User: The target is ribonuclease HI from Enterobacterales: MNRVTVYATGSCSTQTREGRSRVLIEQDGLKTVAQFTYQNTTAKRCVIQGLIDGVSQLQDACHVTLVTSTPLALEKARHGEGPNRDLIEALLGLLARKGCKHEFNFWEGRGQELNQLFSRFQR

The starting nanobody, numbered sequentially along the chain: QLQLVESGGGLVQAGGSLRLSCTASGSIYLMGWFRQGPGKEREFVAVIALFTGRAYYVDSVKGRFTISRDNAKNTLYLQMNSLKSEDTAVYYCAAQDLKILSGDWYWGKGTRVTVSS

This is the structural model for those sequences.
């Protein structure tokens, strides 16, 4: 099973409520960057949606490492709580449908480092 | 300790229907069905999310199989209609728990489904 790393960041304007995600997919040294937009959302939801949209790009079953700088409230979601449990369930359902095995890798406190990763692909 | 107990497998003619069930103990986040046909690797069939109720299917079973859950009985179902010989497999109930950061599945022992022509 091929190994893939999916990095995601997200942001959202509190004024317009327009959200964005940036996604970096790394496989065998090859890097692909994508960006997505959303409406009526939050920055944390954009991160999770970015993971969903990134995993959606995968063609084959992979072992996927999911990297973010923010905890996804997984503790709350696994107890049926939190505002993002719907997107967490959607992400896990998508991974299962694609036949992927996954793990989370949180770069807590390393948001600037993660953002620097994306700045190298400037678009 | 999570335990998954499947039932409902059996022999059925092509075109027929069968309903699998799985009773779970413990806290579960995502439940589903996988299958392993003769000489094949285990493949995804369907999954249902606990809190949203959203279901996901492999393309080969869409429109024929329906996954559902009875929250009161803590029981997962797979309704299989219009069965084909290629649906012959051992069907495994599966669950994911988010207590660890890995997406490992917990597996039942399986229930055999044989579709005869």
């Amino acid at each position: 099973m091929n190994r893939v790393t999916v990095y995601a960041t997200g942001s959202c304007s509190t004024q317009t409520r327009e959200g964005r995600s940036r996604v970096l997919i790394e496989q065998d040294g090859l890097k692909t960057v994508a960006q997505f937009t959303y409406q009526n959302t939050t920055a944390k939801r954009c991160v999770i949606q970015g993971l969903i949209d990134g995993v959606s790009q995968l063609q084959d079953a992979c072992h996927v490492t999911l990297v973010t700088s923010t905890p996804l409230a997984l503790e709350k979601a696994r107890h049926g709580e939190g505002p993002n449990r719907d997107l967490i369930e959607a992400l896990l359902g998508l991974l299962a449908r694609k036949g992927c095995k996954h793990e989370f890798n949180f770069w807590e406190g390393r948001g600037q480092e993660l953002n620097q990763l994306f700045s190298r692909f400037q678009r | 300790q999570l335990q998954l107990v499947e039932s409902g497998g059996g022999l059925v003619q092509a075109g027929g229907s069968l309903r699998l069930s799985c009773t779970a103990s413990g806290s579960i986040y995502l439940m589903g069905w996988f299958r392993q046909g003769p000489g094949k690797e285990r493949e995804f069939v369907a999954v249902i999310a606990l809190f949203t109720g959203r279901a996901y299917y492999v393309d080969s079973v869409k429109g024929r199989f329906t996954i559902s859950r009875d929250n009161a009985k803590n029981t997962l179902y797979l309704q299989m209609n219009s069965l084909k010989s290629e649906d012959t497999a051992v069907y495994y109930c599966a669950a994911q728990d988010l207590k660890i950061l890995s997406g490992d599945w917990y597996w039942g022992k399986g229930t055999r489904v044989t579709v005869s022509s």

Model: All structures and binding outcomes here are computed predictions, not laboratory measurements.

User: What does binder Leu98 to Arg do? The leucine rests against target Arg78 and Leu92.

Model: It is predicted to be tolerated, without benefit, so the starting design remains the incumbent. The arginine keeps target Arg78 and trades Leu92 for His79, perhaps an even exchange.

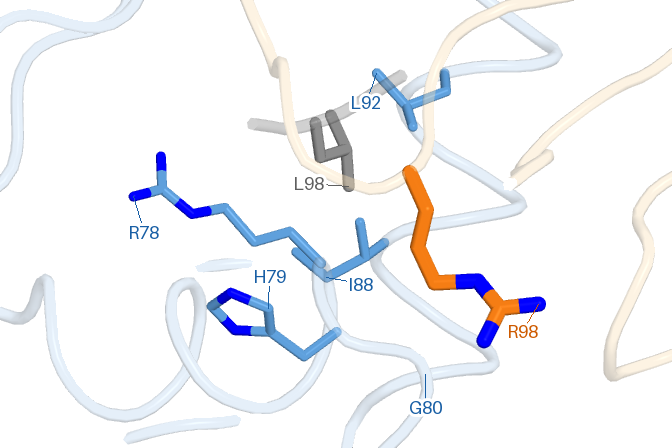
Binder Leu98 to Arg, old side chain gray and new orange, with target residues including Arg78, His79 and Leu92 in blue. Throughout, dashed lines are the polar contacts of just the one model drawn; a bond that most other predictions lack is treated as absent in the text.

User: What about Val47 to Lys with Ala49 to Arg? The valine grazes target Gly93 and Ala96; the alanine contacts target Glu89.

Model: This mutant ranks far lower, with no reliable binding geometry. Long side chains may not fit so close to the target helix.

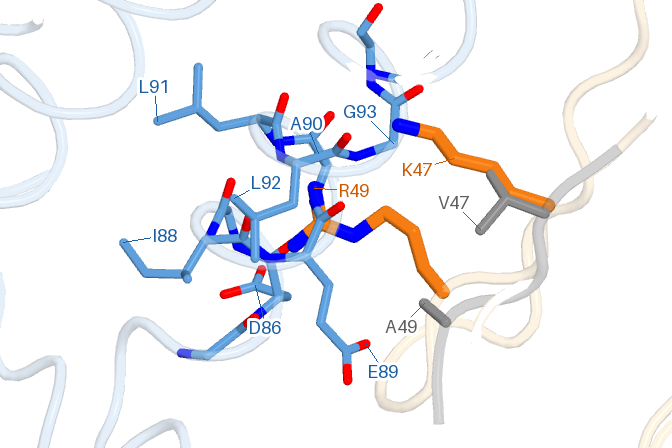
Val47 to Lys and Ala49 to Arg, overlaid on the incumbent's pose near target Glu89, Gly93 and Ala96.

User: Consider Thr52 to Ile, Tyr56 to Ala, Leu98 to Asp and Gly103 to Ala. On the target, the threonine hydrogen-bonds to Glu89, the tyrosine covers Gly93 and Arg97, the leucine meets Arg78 and Leu92, and the glycine pairs with the His102 backbone.

Model: Together they are predicted to impair binding severely, leaving the nanobody's placement uncertain. Losing the threonine hydroxyl and tyrosine ring could both contribute.

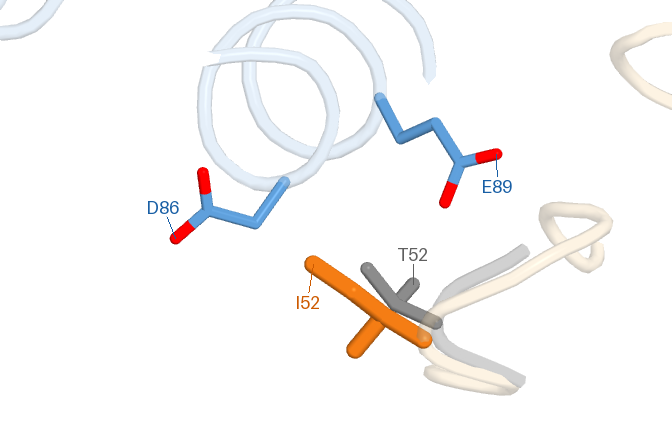
Thr52 to Ile, overlaid on the incumbent's pose beside target Asp86 and Glu89.

User: And Tyr29 to His, Thr52 to His, Tyr56 to Gln and Asp104 to His? Besides that same threonine and tyrosine, this replaces Tyr29, which hydrogen-bonds to the target backbone at Arg85 and Glu89, and an aspartate salt-bridged to target Lys101.

Model: Affinity is expected to fall sharply. No convincing complex emerges, possibly because several polar contacts are disturbed at once.

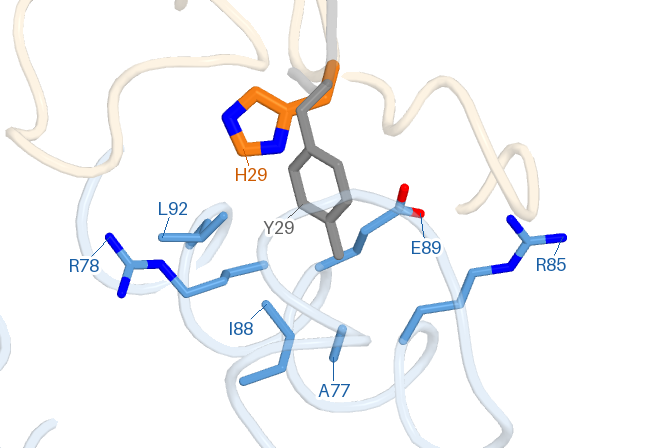
Tyr29 to His, with target Arg78, Arg85, Glu89 and Leu92.

User: How does Ala49 to Gly fare, where the alanine touches target Glu89?

Model: It is predicted to be advantageous and becomes the incumbent. Glycine only brushes Glu89, while binder Tyr29 loses target Arg78 and binder Gly103 loses its hydrogen bond to target His102. These losses do not explain the gain, though removing the methyl group might ease crowding.

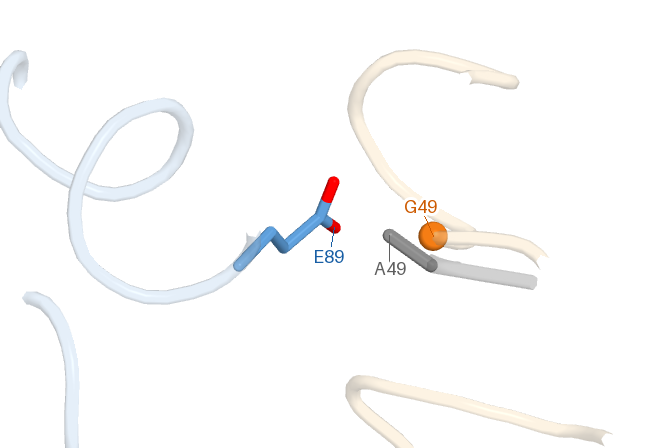
Ala49 to Gly beside target Glu89.

User: What of Leu30 to Asp with Gly103 to Arg? The leucine contacts target Leu92, and the glycine now skims target His102.

Model: The pair is predicted to be very damaging and yields no dependable pose. Placing a charge against the target's hydrophobic Leu92 is one plausible cost.

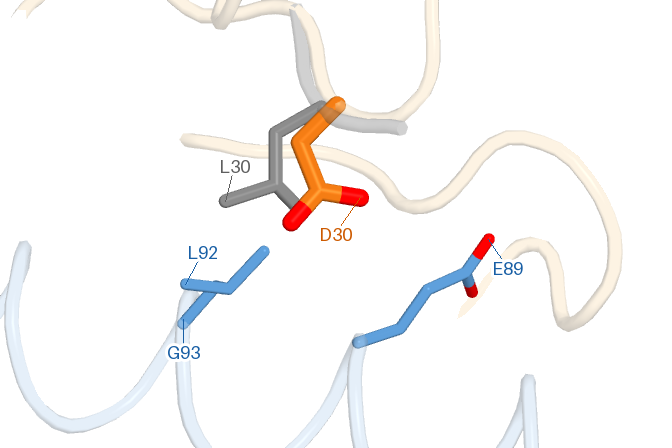
Leu30 to Asp, superimposed on the incumbent's pose near target Glu89, Leu92 and Gly93.

User: Take Gly49 to Tyr and Gly103 to His. These glycines lightly touch target Glu89 and His102, respectively.

Model: The mutant ranks much lower and cannot be placed confidently. A ring at binder position 49 probably crowds the helix, although the histidine may also matter.

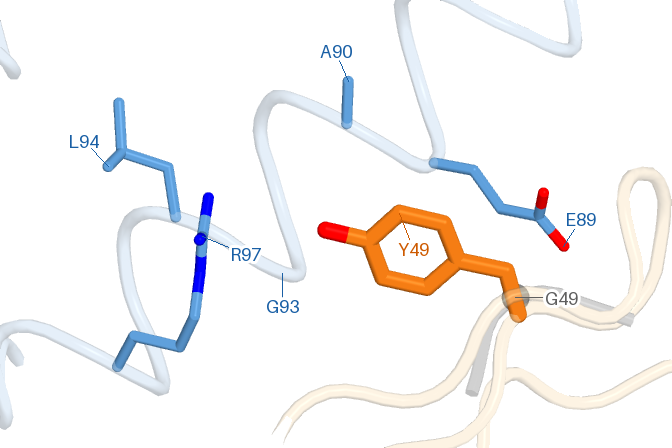
Gly49 to Tyr, with target Glu89, Ala90 and Gly93.

User: And Gln96 to Arg? The glutamine hardly reaches target Leu92 and His102.

Model: Predicted binding is about unchanged, and the incumbent stays. The arginine settles against target Leu92 and the pose shifts. New hydrogen bonds to target His102 and Phe104 may offset packing lost by binder Phe51, Tyr56 and Leu98.

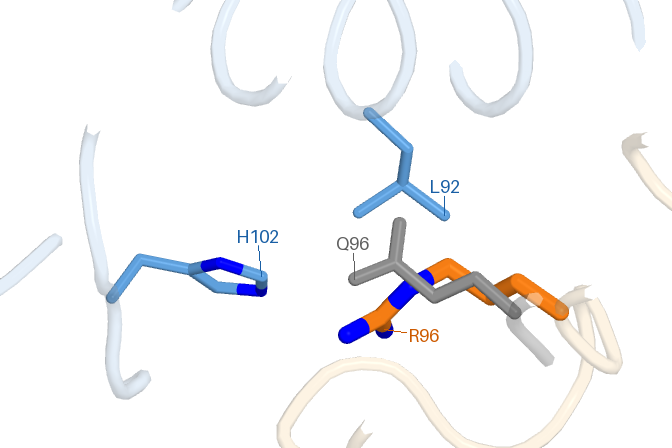
Gln96 to Arg near target Leu92 and His102.

User: How about Tyr29 to Arg, Phe51 to Gln, Ile100 to Thr and Gly103 to Ser? On the target, the tyrosine now bonds to the Ala77 backbone and touches Gly80, Arg85, Glu89 and Leu92; the phenylalanine covers Arg85, Asp86 and Glu89; the isoleucine has no steady partner; and the glycine skims His102.

Model: The modelled interface improves, and all four enter the incumbent. Arg29 hydrogen-bonds to the target backbone at Ala77 and Arg78, Gln51 retains a backbone bond to target Glu89, Thr100 grazes target Arg78, and Ser103 meets target Lys101 and His102. Binder Tyr56 also gains a bond to the backbone of target Ala90. Arginine may suit the free carbonyls near a helix end, but no substitution can be credited alone.

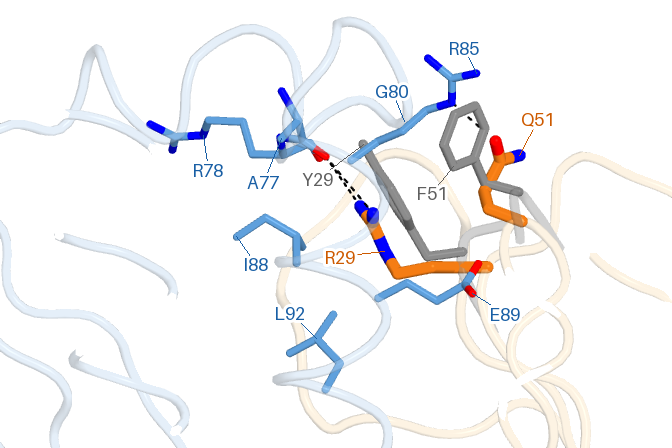
Tyr29 to Arg and Phe51 to Gln, with target Ala77, Arg78, Arg85 and Glu89.

User: Consider Val47 to Asn, Thr52 to His, Tyr56 to Thr and Leu98 to Thr. Their current target partners include Gly93 (faintly), Glu89, Ala90 and Gly80, respectively.

Model: This set is expected to reduce affinity greatly, and its pose is unresolved. The likely costs include losing the hydrogen-bonding side chains of binder Thr52 and Tyr56.

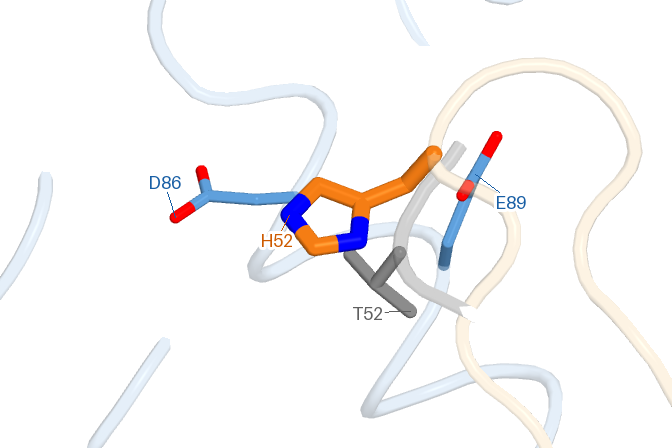
Thr52 to His beside target Asp86 and Glu89.

User: What happens with Arg29 to Ser, Leu101 to Tyr, Ser102 to Asp and Ser103 to Thr? On the target, the arginine bonds to Ala77 and Arg78, the leucine lies against Arg78 and Phe104, and both serines sit by His102.

Model: It ranks far below the incumbent, without a trustworthy pose. Serine may be too short to replace the arginine, and tyrosine too bulky for the leucine's place.

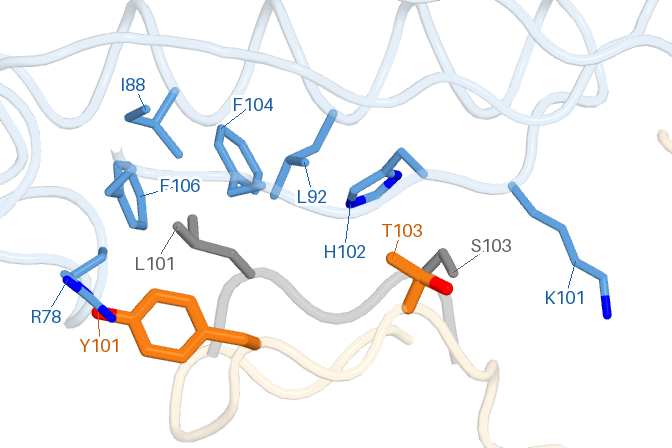
Leu101 to Tyr and Ser103 to Thr, overlaid on the incumbent's pose near target Arg78, His102 and Phe104.

User: And Arg29 to Lys, Leu30 to Ile, Gly49 to Ala and Ser103 to Ala? In order, the originals contact target Ala77, Arg78 and Leu92; Leu92 and Gly93; Glu89, marginally; and Lys101 and His102.

Model: Though conservative, the combination is predicted to be highly damaging. No reliable contacts are available to explain it, but lysine's poorer ability to bridge carbonyls and isoleucine's different branching might contribute.

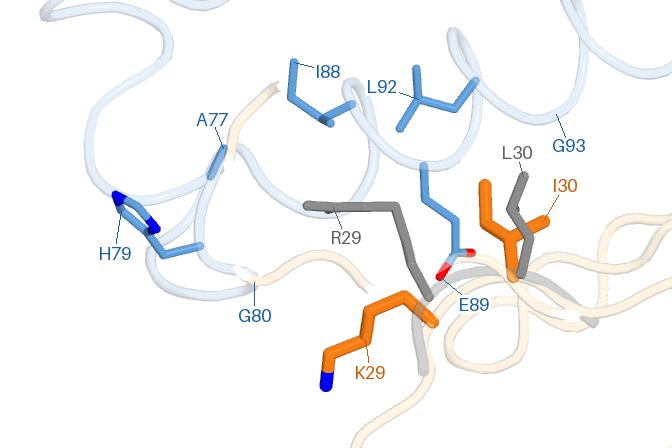
Arg29 to Lys and Leu30 to Ile, superimposed on the incumbent's pose near target Ala77, Leu92 and Gly93.

User: What about Arg29 to Thr, Leu50 to His, Gln51 to Leu and Leu101 to Gln? The arginine bonds to target Ala77 and Arg78, the next two bond through their backbones to target Glu89, and Leu101 contacts target Arg78, His102 and Phe104.

Model: The modelled interface deteriorates markedly. Both backbone bonds to target Glu89 survive, but Thr29 scarcely reaches the target, and Gln101 makes only a backbone bond with target Phe104. Losing the arginine's bonds and Leu101's packing may be responsible.

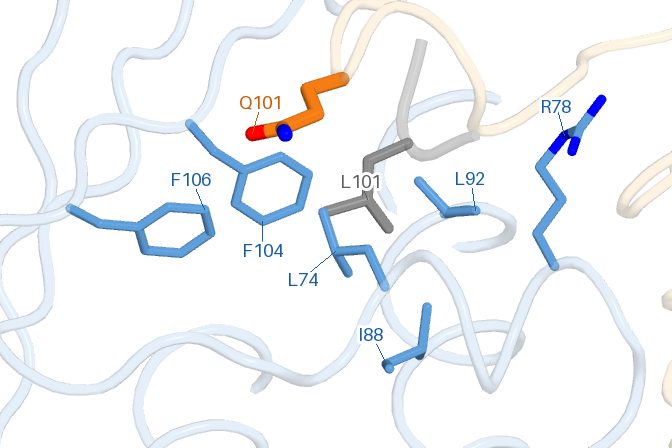
Leu101 to Gln, with target Arg78, Leu92 and Phe104.

User: Take Leu101 to Ile with Trp105 to Met. The leucine lies against target Arg78 and Phe104, the tryptophan against target Ala96.

Model: This mutant ranks lower. Ile101 keeps those partners and adds target Leu92, but Met105 finds no stable contact, binder Phe44 loses target Ala96, and binder Arg29 and Tyr56 lose hydrogen bonding. The tryptophan's broad ring may help seat the interface.

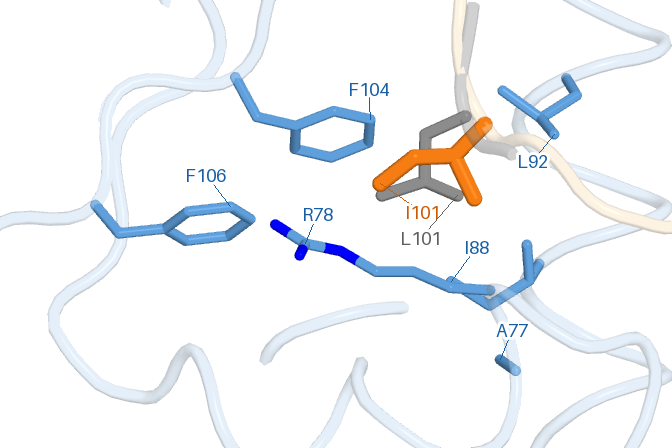
Leu101 to Ile near target Arg78, Leu92 and Phe104.

User: And Gly49 to Asn, where the glycine just brushes target Glu89?

Model: That alone is predicted to impair binding severely, with no credible pose. It suggests that this position has little room beyond a methyl group.

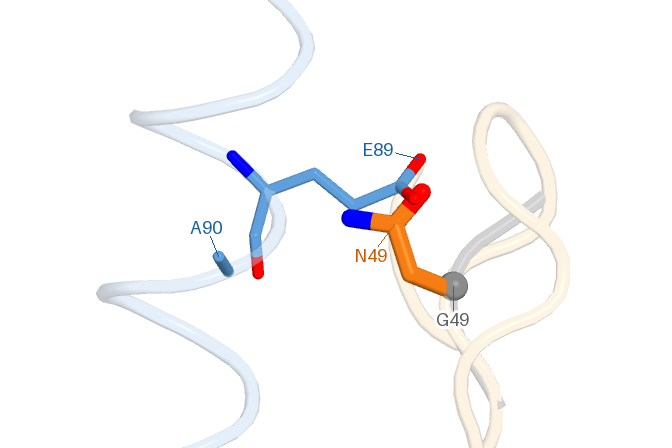
Gly49 to Asn, overlaid on the incumbent's pose beside target Glu89 and Ala90.

User: How do Gln51 to His and Leu98 to Arg fare? The glutamine contacts target Arg85 and Glu89, the leucine target Gly80.

Model: They are expected to enhance affinity, and both are kept. His51 hydrogen-bonds to target Arg85, touches Asp86 and retains the backbone bond to Glu89. Arg98 pairs its backbone with that of target Gly80. The added bonds plausibly help, though neither substitution is isolated in this background.

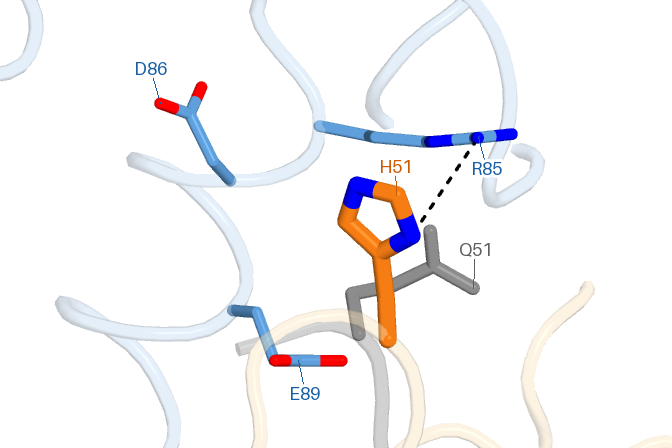
Gln51 to His, with target Arg85, Asp86 and Glu89.

User: Which design is best overall, and what does this target want?

Model: The incumbent, carrying Arg29, Gly49, His51, Arg98, Thr100 and Ser103, ranks far above the start and has a confidently predicted interface.

Its sequence: QLQLVESGGGLVQAGGSLRLSCTASGSIRLMGWFRQGPGKEREFVAVIGLHTGRAYYVDSVKGRFTISRDNAKNTLYLQMNSLKSEDTAVYYCAAQDRKTLSSDWYWGKGTRVTVSS

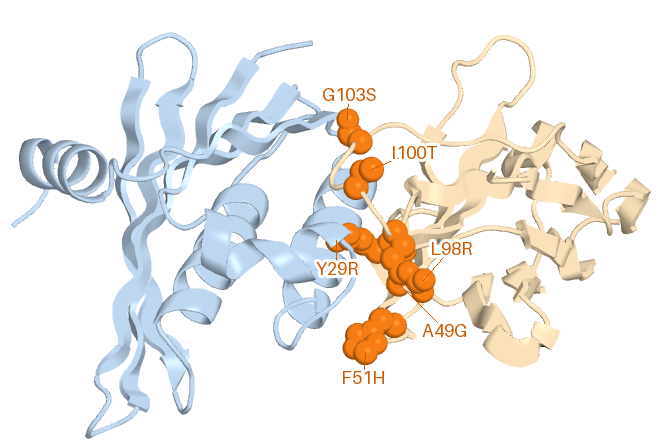
The final complex, target pale blue and binder pale orange, with side chains that differ from the start as orange spheres.

The predictions favor a close fit along the target helix from Arg85 to Arg97, with hydrogen bonds to exposed backbone nearby. The clearest preference is glycine at binder position 49, facing target Glu89. Alanine ranks lower, and every mutant with something larger there ranks far lower.

Other preferences are inferred from contacts and combined substitutions. Hydrogen-bonding side chains suit binder Arg29, His51, Thr52 and Tyr56, which reach target Ala77, Arg85, Glu89 and Ala90, respectively. Hydrophobic ones suit binder Leu30 against target Leu92, binder Leu101 against target Phe104, and binder Phe44 and Trp105 against target Ala96. Binder Ser103 bonds to the backbone of target His102, and binder Asp59 forms a salt bridge with target Arg97.

The predictions argue against bulk at binder position 49 and, less certainly, against shortening Arg29, putting a negative charge at 30, or replacing Thr52, Tyr56 or Trp105.